The target is the DNA polymerase beta domain protein region.

Target sequence: MQAIKEQNLKEQVFEFLKTHKDELYEKFGVLHGGFFGSVAKGKEKENSDIDIYVEIEYSRIDLNAYLELIEYLEKAFKRKVDIITSNQLKHMRNHYKQNIIKNEIIHVF

Starting minibinder sequence: MSGLSREEKIELAYYFLSLFLKMVKEGEFERASREELAEIYREMLAVIRSGDLRKMREFAEEVARRVEDPILRAFFREFAALAR

Predicted structure:
């Protein structure tokens, strides 16, 4: 093997969130960040979306900053990003899906 | 619904705020401008942070009467129902 293999997407997402956590908080109010879904399981396809989990301090974010957060992540990963917030997960009515997501989340910070 | 505590209603209000952001991102409110939606967000957050269910309900009812977009109107009617 080539001494360095391109990091898989799971490792790329983990490292990005970890190394940018201060900026994610300061600019977008992200208190805690993680990811789940196909990328977290290492089963993503070539064009799979990235499922991001965040806890947001709403007093630090407005509508524009929320939309900019998504663009920021999409630019970083060169893929479509779907965000679920801790509030959305907590109140998810489909408890089966809720439990799957809770078990899949890789909590980065 | 009538069995929810005030604290539980406030927590659900933050869920509504989260849902509002997602619906804006997905373009669900076709008959509302970005500036109008940003202003509504700021007002919504302010009433939720006040913790005053009456203020939340009155705000939501006022927005539902004022907005042109039918999906946005329905959203705030549901928010008002939470705050009763």
């Amino acid at each position: 093997m080539q001494a360095i293999k391109e990091q898989n997407l799971k490792e790329q997402v983990f490292e990005f969130l970890k190394t940018h956590k201060d900026e994610l908080y300061e600019k977008f109010g992200v208190l805690h960040g993680g990811f789940f879904g196909s990328v977290a399981k290492g089963k993503e396809k070539e064009n799979s979306d990235i499922d991001i989990y965040v806890e947001i301090e709403y007093s630090r974010i407005d509508l524009n900053a929320y939309l900019e957060l998504i663009e920021y992540l999409e630019k970083a990963f060169k893929r479509k990003v779907d965000i679920i917030t801790s509030n959305q997960l907590k109140h998810m009515r489909n408890h089966y899906k809720q439990n799957i997501i809770k078990n899949e989340i890789i909590h980065v910070f | 619904m009538s069995g929810l505590s005030r604290e539980e209603k406030i927590e659900l209000a933050y869920y509504f705020l989260s849902l509002f952001l997602k619906m804006v991102k997905e373009g669900e409110f076709e008959r509302a401008s970005r500036e109008e939606l940003a202003e509504i967000y700021r007002e919504m957050l302010a009433v939720i942070r006040s913790g005053d269910l009456r203020k939340m309900r009155e705000f939501a009812e006022e927005v539902a009467r004022r907005v042109e977009d039918p999906i946005l109107r329905a959203f705030f009617r549901e928010f008002a129902a939470l705050a009763r």

All structures and binding outcomes here are computed predictions, not measurements.

The first candidate combines L12R, S18A, K22E and L45F, and is predicted to bind far more loosely than the starting design. Binder residue 12 leaves target His91 and brings a positive charge beside target Arg93, while Ala18 lacks the hydroxyl that bonded to target Thr85. Binder Glu22 finds no lasting partner, and Phe45 touches target Tyr58 and Ile61. The binder also shifts, breaking its Glu11 salt bridge to target Lys90. No single replacement can be blamed.

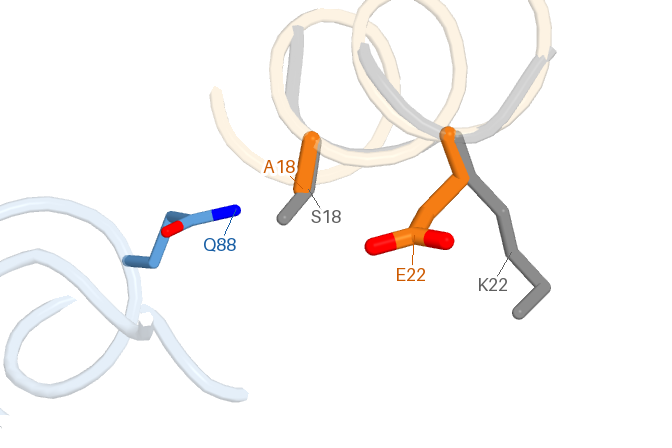
S18A and K22E with target Gln88, the old binder overlaid on the new pose (old side chains gray, new orange, target residues blue). Here and below, any dashes link polar atoms that lie close in one sampled model; the discussion ignores those that don't recur across predictions.

Modelling estimates that R34E greatly diminishes binding. Arg34, on the binder's second helix, hydrogen-bonds to target Asn64 and lies against target Leu67. Glutamate is shorter and oppositely charged, so it may do neither job, though the variant cannot be placed reliably.

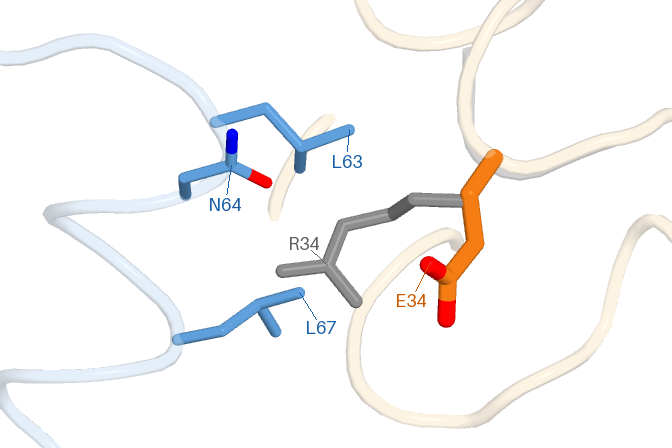
R34E overlaid on the earlier pose, with target Leu63, Asn64 and Leu67.

With Y41M, predicted binding appears much weaker. Binder Tyr41 hydrogen-bonds to the backbone of target Ile61 and rests on Asp62 in the same loop. The new arrangement is uncertain, but methionine has no hydroxyl to keep that bond.

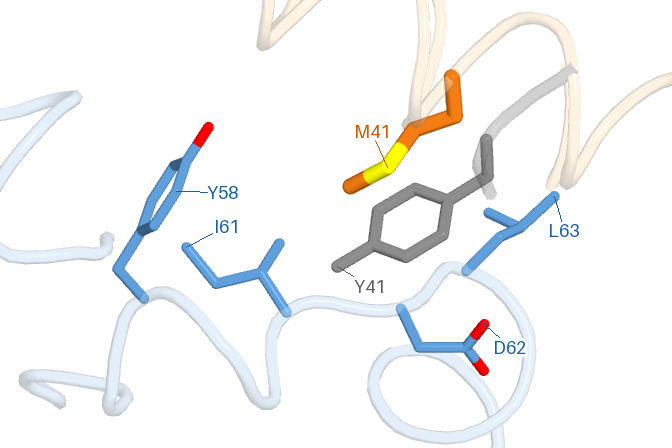
Y41M with target Tyr58, Ile61, Asp62 and Leu63.

Next is Y14R, which gives a far looser predicted binder. Tyr14, on the binder's first helix, sits against target Tyr58. A flexible, charged side chain probably substitutes poorly for that aromatic contact, although no dependable structure shows this.

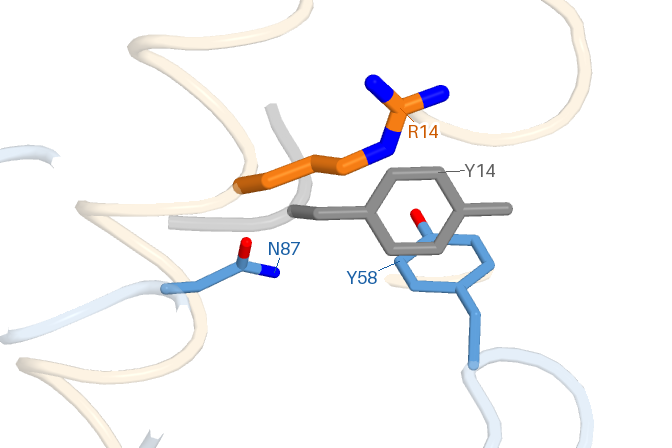
Y14R with target Tyr58 and Asn87.

R34Q is estimated to reduce binding sharply, leaving the binder's placement unclear. Glutamine is neutral, so negative charge alone cannot explain the losses at this position. Arginine's reach toward target Asn64 and Leu67, or its positive charge, may be what counts.

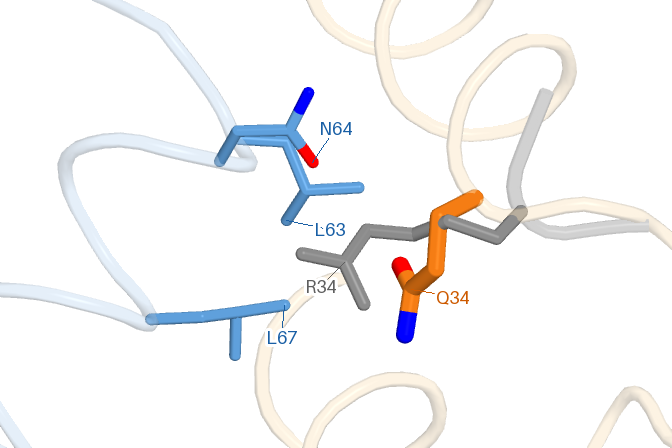
R34Q with target Leu63, Asn64 and Leu67.

With E11D, K22Q, V24A and R49Q together, modelled binding appears greatly diminished. Beforehand, binder Glu11 meets target Lys90 and His91, and binder Val24 meets target Leu63. Binder Lys22 only grazes target Tyr66, Ile83 and Gln88, as binder Arg49 does target Ser59. No trustworthy complex emerges, and the individual effects cannot be separated.

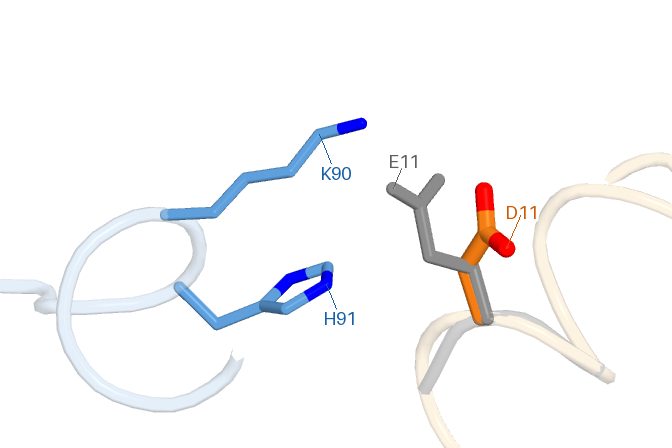
E11D overlaid on the earlier pose, with target Lys90 and His91.

The candidate carrying F20Y is a looser predicted binder than the start, which is still the best design so far. Neither ring makes lasting contact with the target. Elsewhere, binder Lys22 gains a salt bridge to target Asp82, and binder Glu11 loses its packing against target Lys90. These mixed changes don't clearly explain the drop.

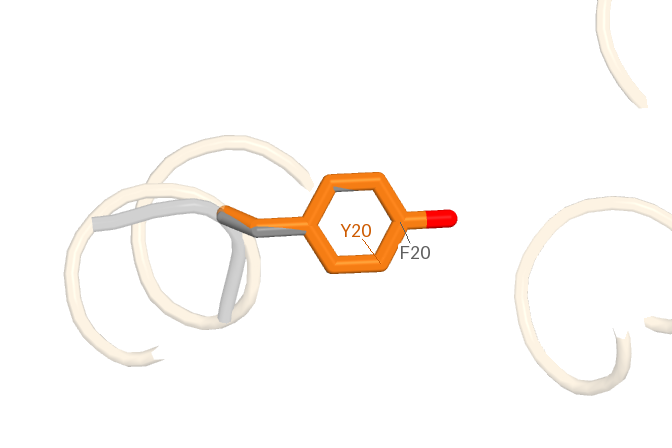
F20Y, with no target residue close enough to draw.

The model estimates that L17R cuts binding severely. Binder Leu17 joins Tyr14 and Leu45 around target Tyr58. Putting a charge into this hydrophobic cluster is probably costly, though where the arginine ends up is unresolved.

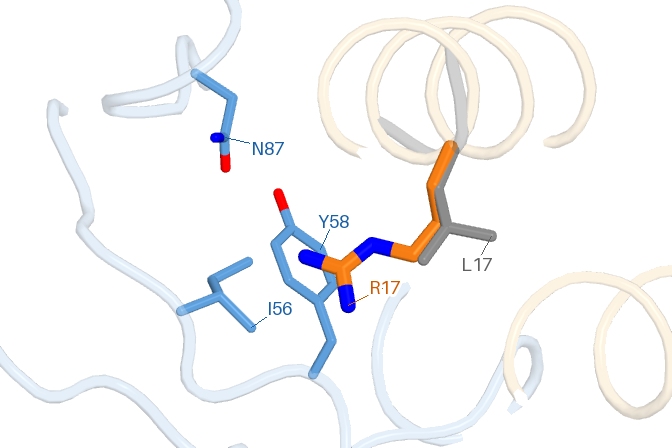
L17R overlaid on the earlier pose, with target Ile56, Tyr58 and Asn87.

In the presence of Y15W, predicted binding falls steeply. Binder Tyr15 lies across target Asn87, Gln88 and His91. Tryptophan still touches Gln88 and His91, but a backbone hydrogen bond replaces the packing on Asn87. The larger ring may fit this helix less well, yet the contacts hardly account for so large a loss.

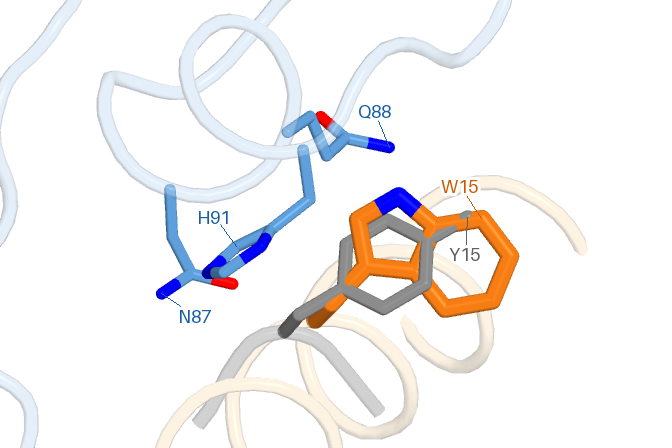
Y15W with target Asn87, Gln88 and His91.

Next is R42N, which gives a tighter predicted binder and is carried forward. Arg42, on the binder's second helix, has no stable target partner, and asparagine only brushes target Asp62. Binder Lys22 gains a salt bridge to target Asp82. That may help, but the same bridge appears with F20Y, so it doesn't guarantee a gain.

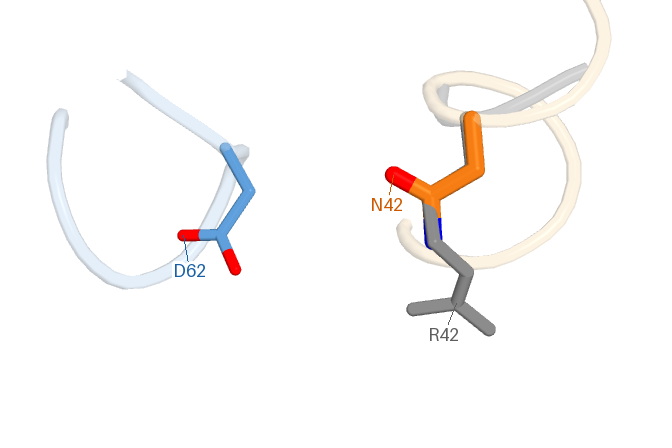
R42N with target Asp62.

On this new background, E11Y is estimated to weaken binding greatly. Binder Glu11 lies against target Lys90 and pairs with its charge. Tyrosine is bulky and cannot form that salt bridge, a plausible cause, although the variant has no reliable pose.

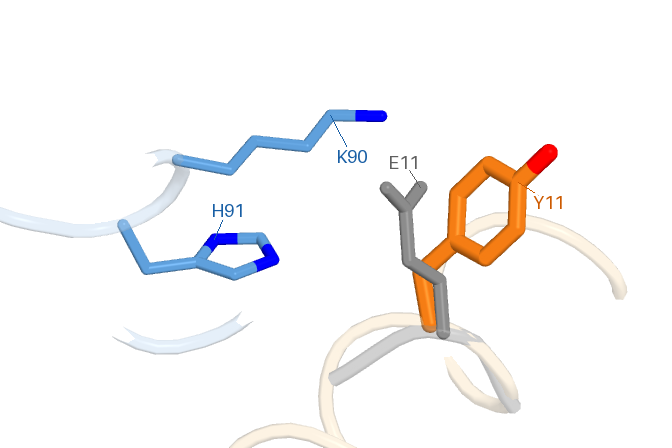
E11Y overlaid on the earlier pose, with target Lys90 and His91.

With Y15H, computed binding appears much poorer, and the bound geometry is uncertain. Histidine's smaller, more polar ring probably covers target Asn87, Gln88 and His91 less well. Taken with tryptophan, this suggests that being aromatic is not enough.

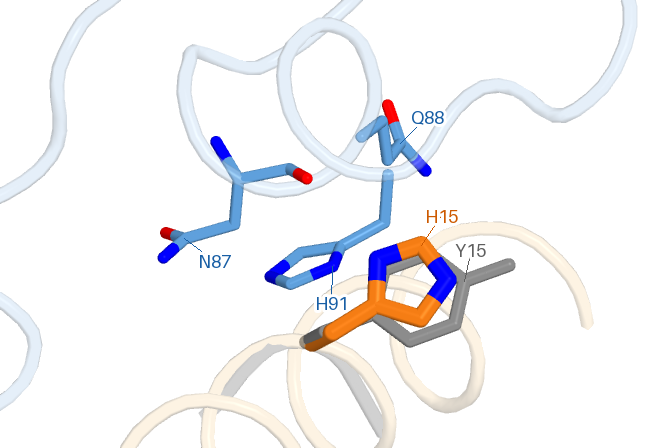
Y15H overlaid on the earlier pose, with target Asn87, Gln88 and His91.

E11D is now evaluated alone, and the result is predicted to bind more tightly than the best design so far. Aspartate keeps the salt bridge to target Lys90, gives up packing against it, and adds a hydrogen bond to target His91. The shorter acid may sit better between them. It is kept alongside R42N, and its earlier appearance in a losing combination shows how little a group's result says about each member.

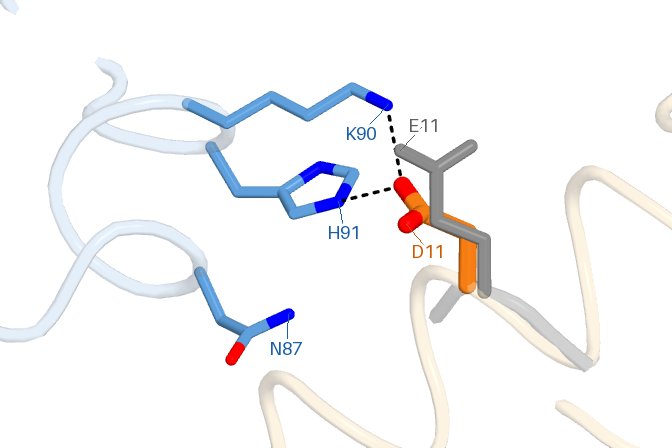
E11D with target Asn87, Lys90 and His91.

Modelling estimates that Y15R lowers binding drastically. It removes the ring lying on target Asn87, Gln88 and His91, and could bring positive charge near target Lys90. Without a credible complex, that repulsion remains a guess.

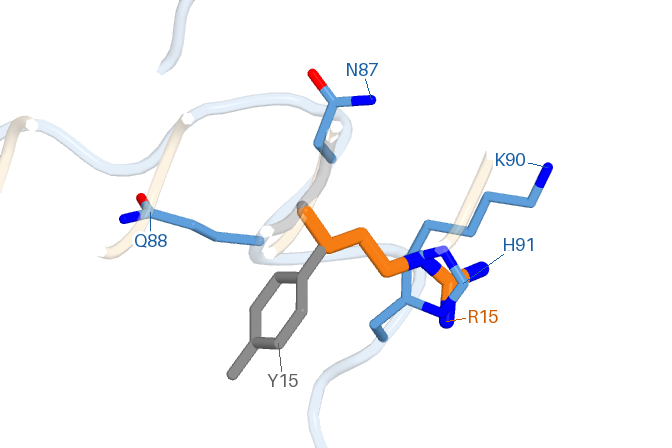
Y15R overlaid on the earlier pose, with target Asn87, Gln88, Lys90 and His91.

With L12F, L17F, R34A and L45F, predicted binding appears far weaker, and no clear pose results. Binder Leu12 had touched target His91, and binder Leu17 and Leu45 target Tyr58, where phenylalanines might crowd one another. Alanine cannot reproduce binder Arg34's contacts with target Leu63, Asn64 and Leu67. That fits the other losses at position 34, but any of these replacements could contribute.

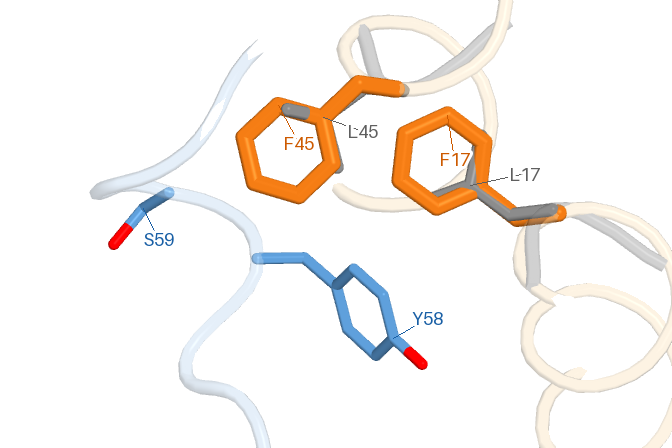
L45F and L17F overlaid on the earlier pose, with target Tyr58 and Ser59.

The candidate with L37H is a far looser predicted binder than the best design so far. Both side chains only skim target Leu63, but neighbouring binder Ala38 loses its contact with that leucine. A polar ring may disturb how the second helix sits against this hydrophobic spot.

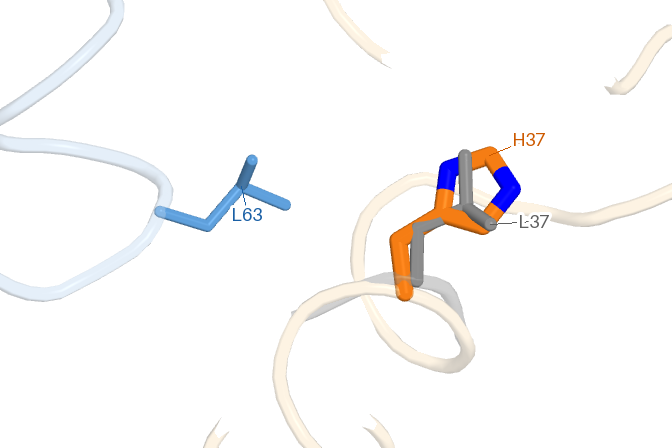
L37H with target Leu63.

Together, V24A, K25H, V47A and A60G are estimated to boost binding, and all are carried forward. Binder Ala24 retains only a glancing contact with target Leu63, while binder His25 rests on target Leu67 and Ile70, as lysine did. Binder positions 47 and 60, on the second and third helices, have no persistent target contact before or after. A mostly neutral ring may suit the hydrophobic patch better than lysine, but no candidate isolates that effect.

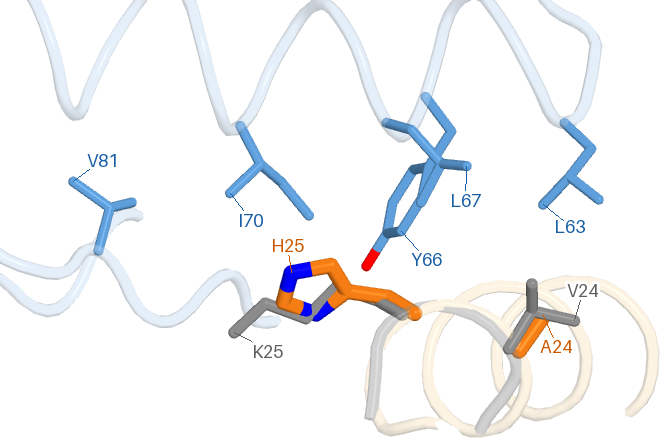
K25H and V24A with target Leu63, Tyr66, Leu67, Ile70 and Val81.

In the presence of Y41R, modelled binding appears greatly reduced. Binder Tyr41 nestles against target Ile61 and Asp62 and bonds to the Ile61 backbone. The variant's placement is doubtful, but arginine, like methionine, presumably cannot mimic a hydroxyl held on a rigid ring.

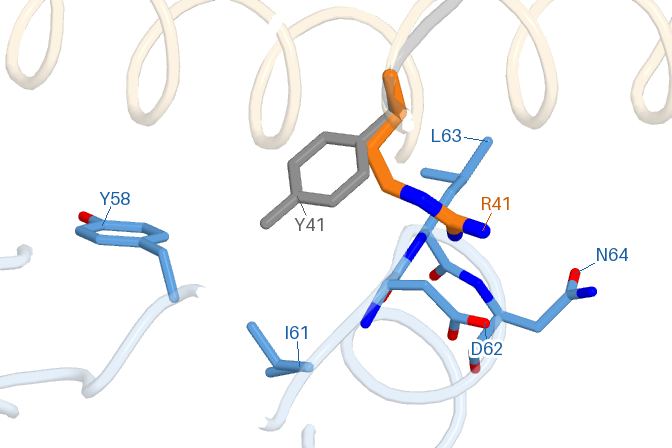
Y41R overlaid on the earlier pose, with target Tyr58, Ile61, Asp62, Leu63 and Asn64.

The best design overall carries E11D, V24A, K25H, R42N, V47A and A60G. It is predicted to bind far better than the start, with a confidently modelled interface.

Final sequence: MSGLSREEKIDLAYYFLSLFLKMAHEGEFERASREELAEIYNEMLAAIRSGDLRKMREFGEEVARRVEDPILRAFFREFAALAR

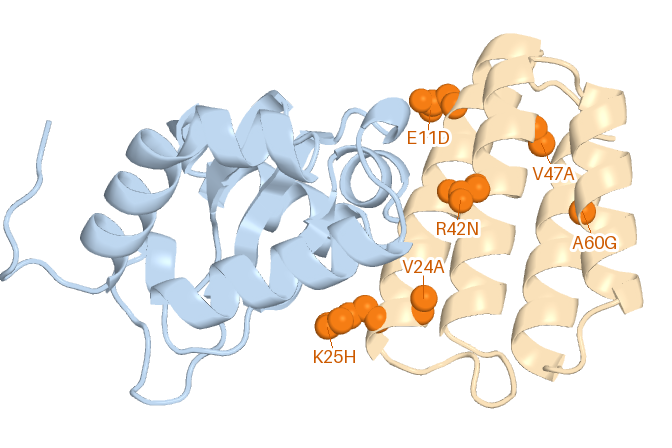
The whole final complex, with the target pale blue, the binder pale orange and side chains that differ from the start as orange spheres.

On the binder's first helix, the predictions favor an acid at position 11, preferably aspartate, for target Lys90 and His91, and tyrosine at 15 across target Asn87, Gln88 and His91. On the second, they favor arginine at 34 for target Asn64 and Leu67, and tyrosine at 41 for the target's Ile61 backbone. Target Tyr58 seems to want hydrophobic company, supplied by binder Tyr14, Leu17 and Leu45.

The favored design also pairs binder Ser18 with target Thr85, binder Lys22 with target Asp82, and binder Leu21, His25 and Ala38 with the target patch of Leu63, Tyr66, Leu67 and Ile70, though none of these positions is tested alone. At the fringe, the predictions prefer binder Asn42 to arginine, Leu37 to histidine and Phe20 to tyrosine, so little contact doesn't make a position free to change. They argue against putting arginine beside target Tyr58, shortening binder Arg34, removing the acid at binder position 11, or replacing the binder's interface tyrosines.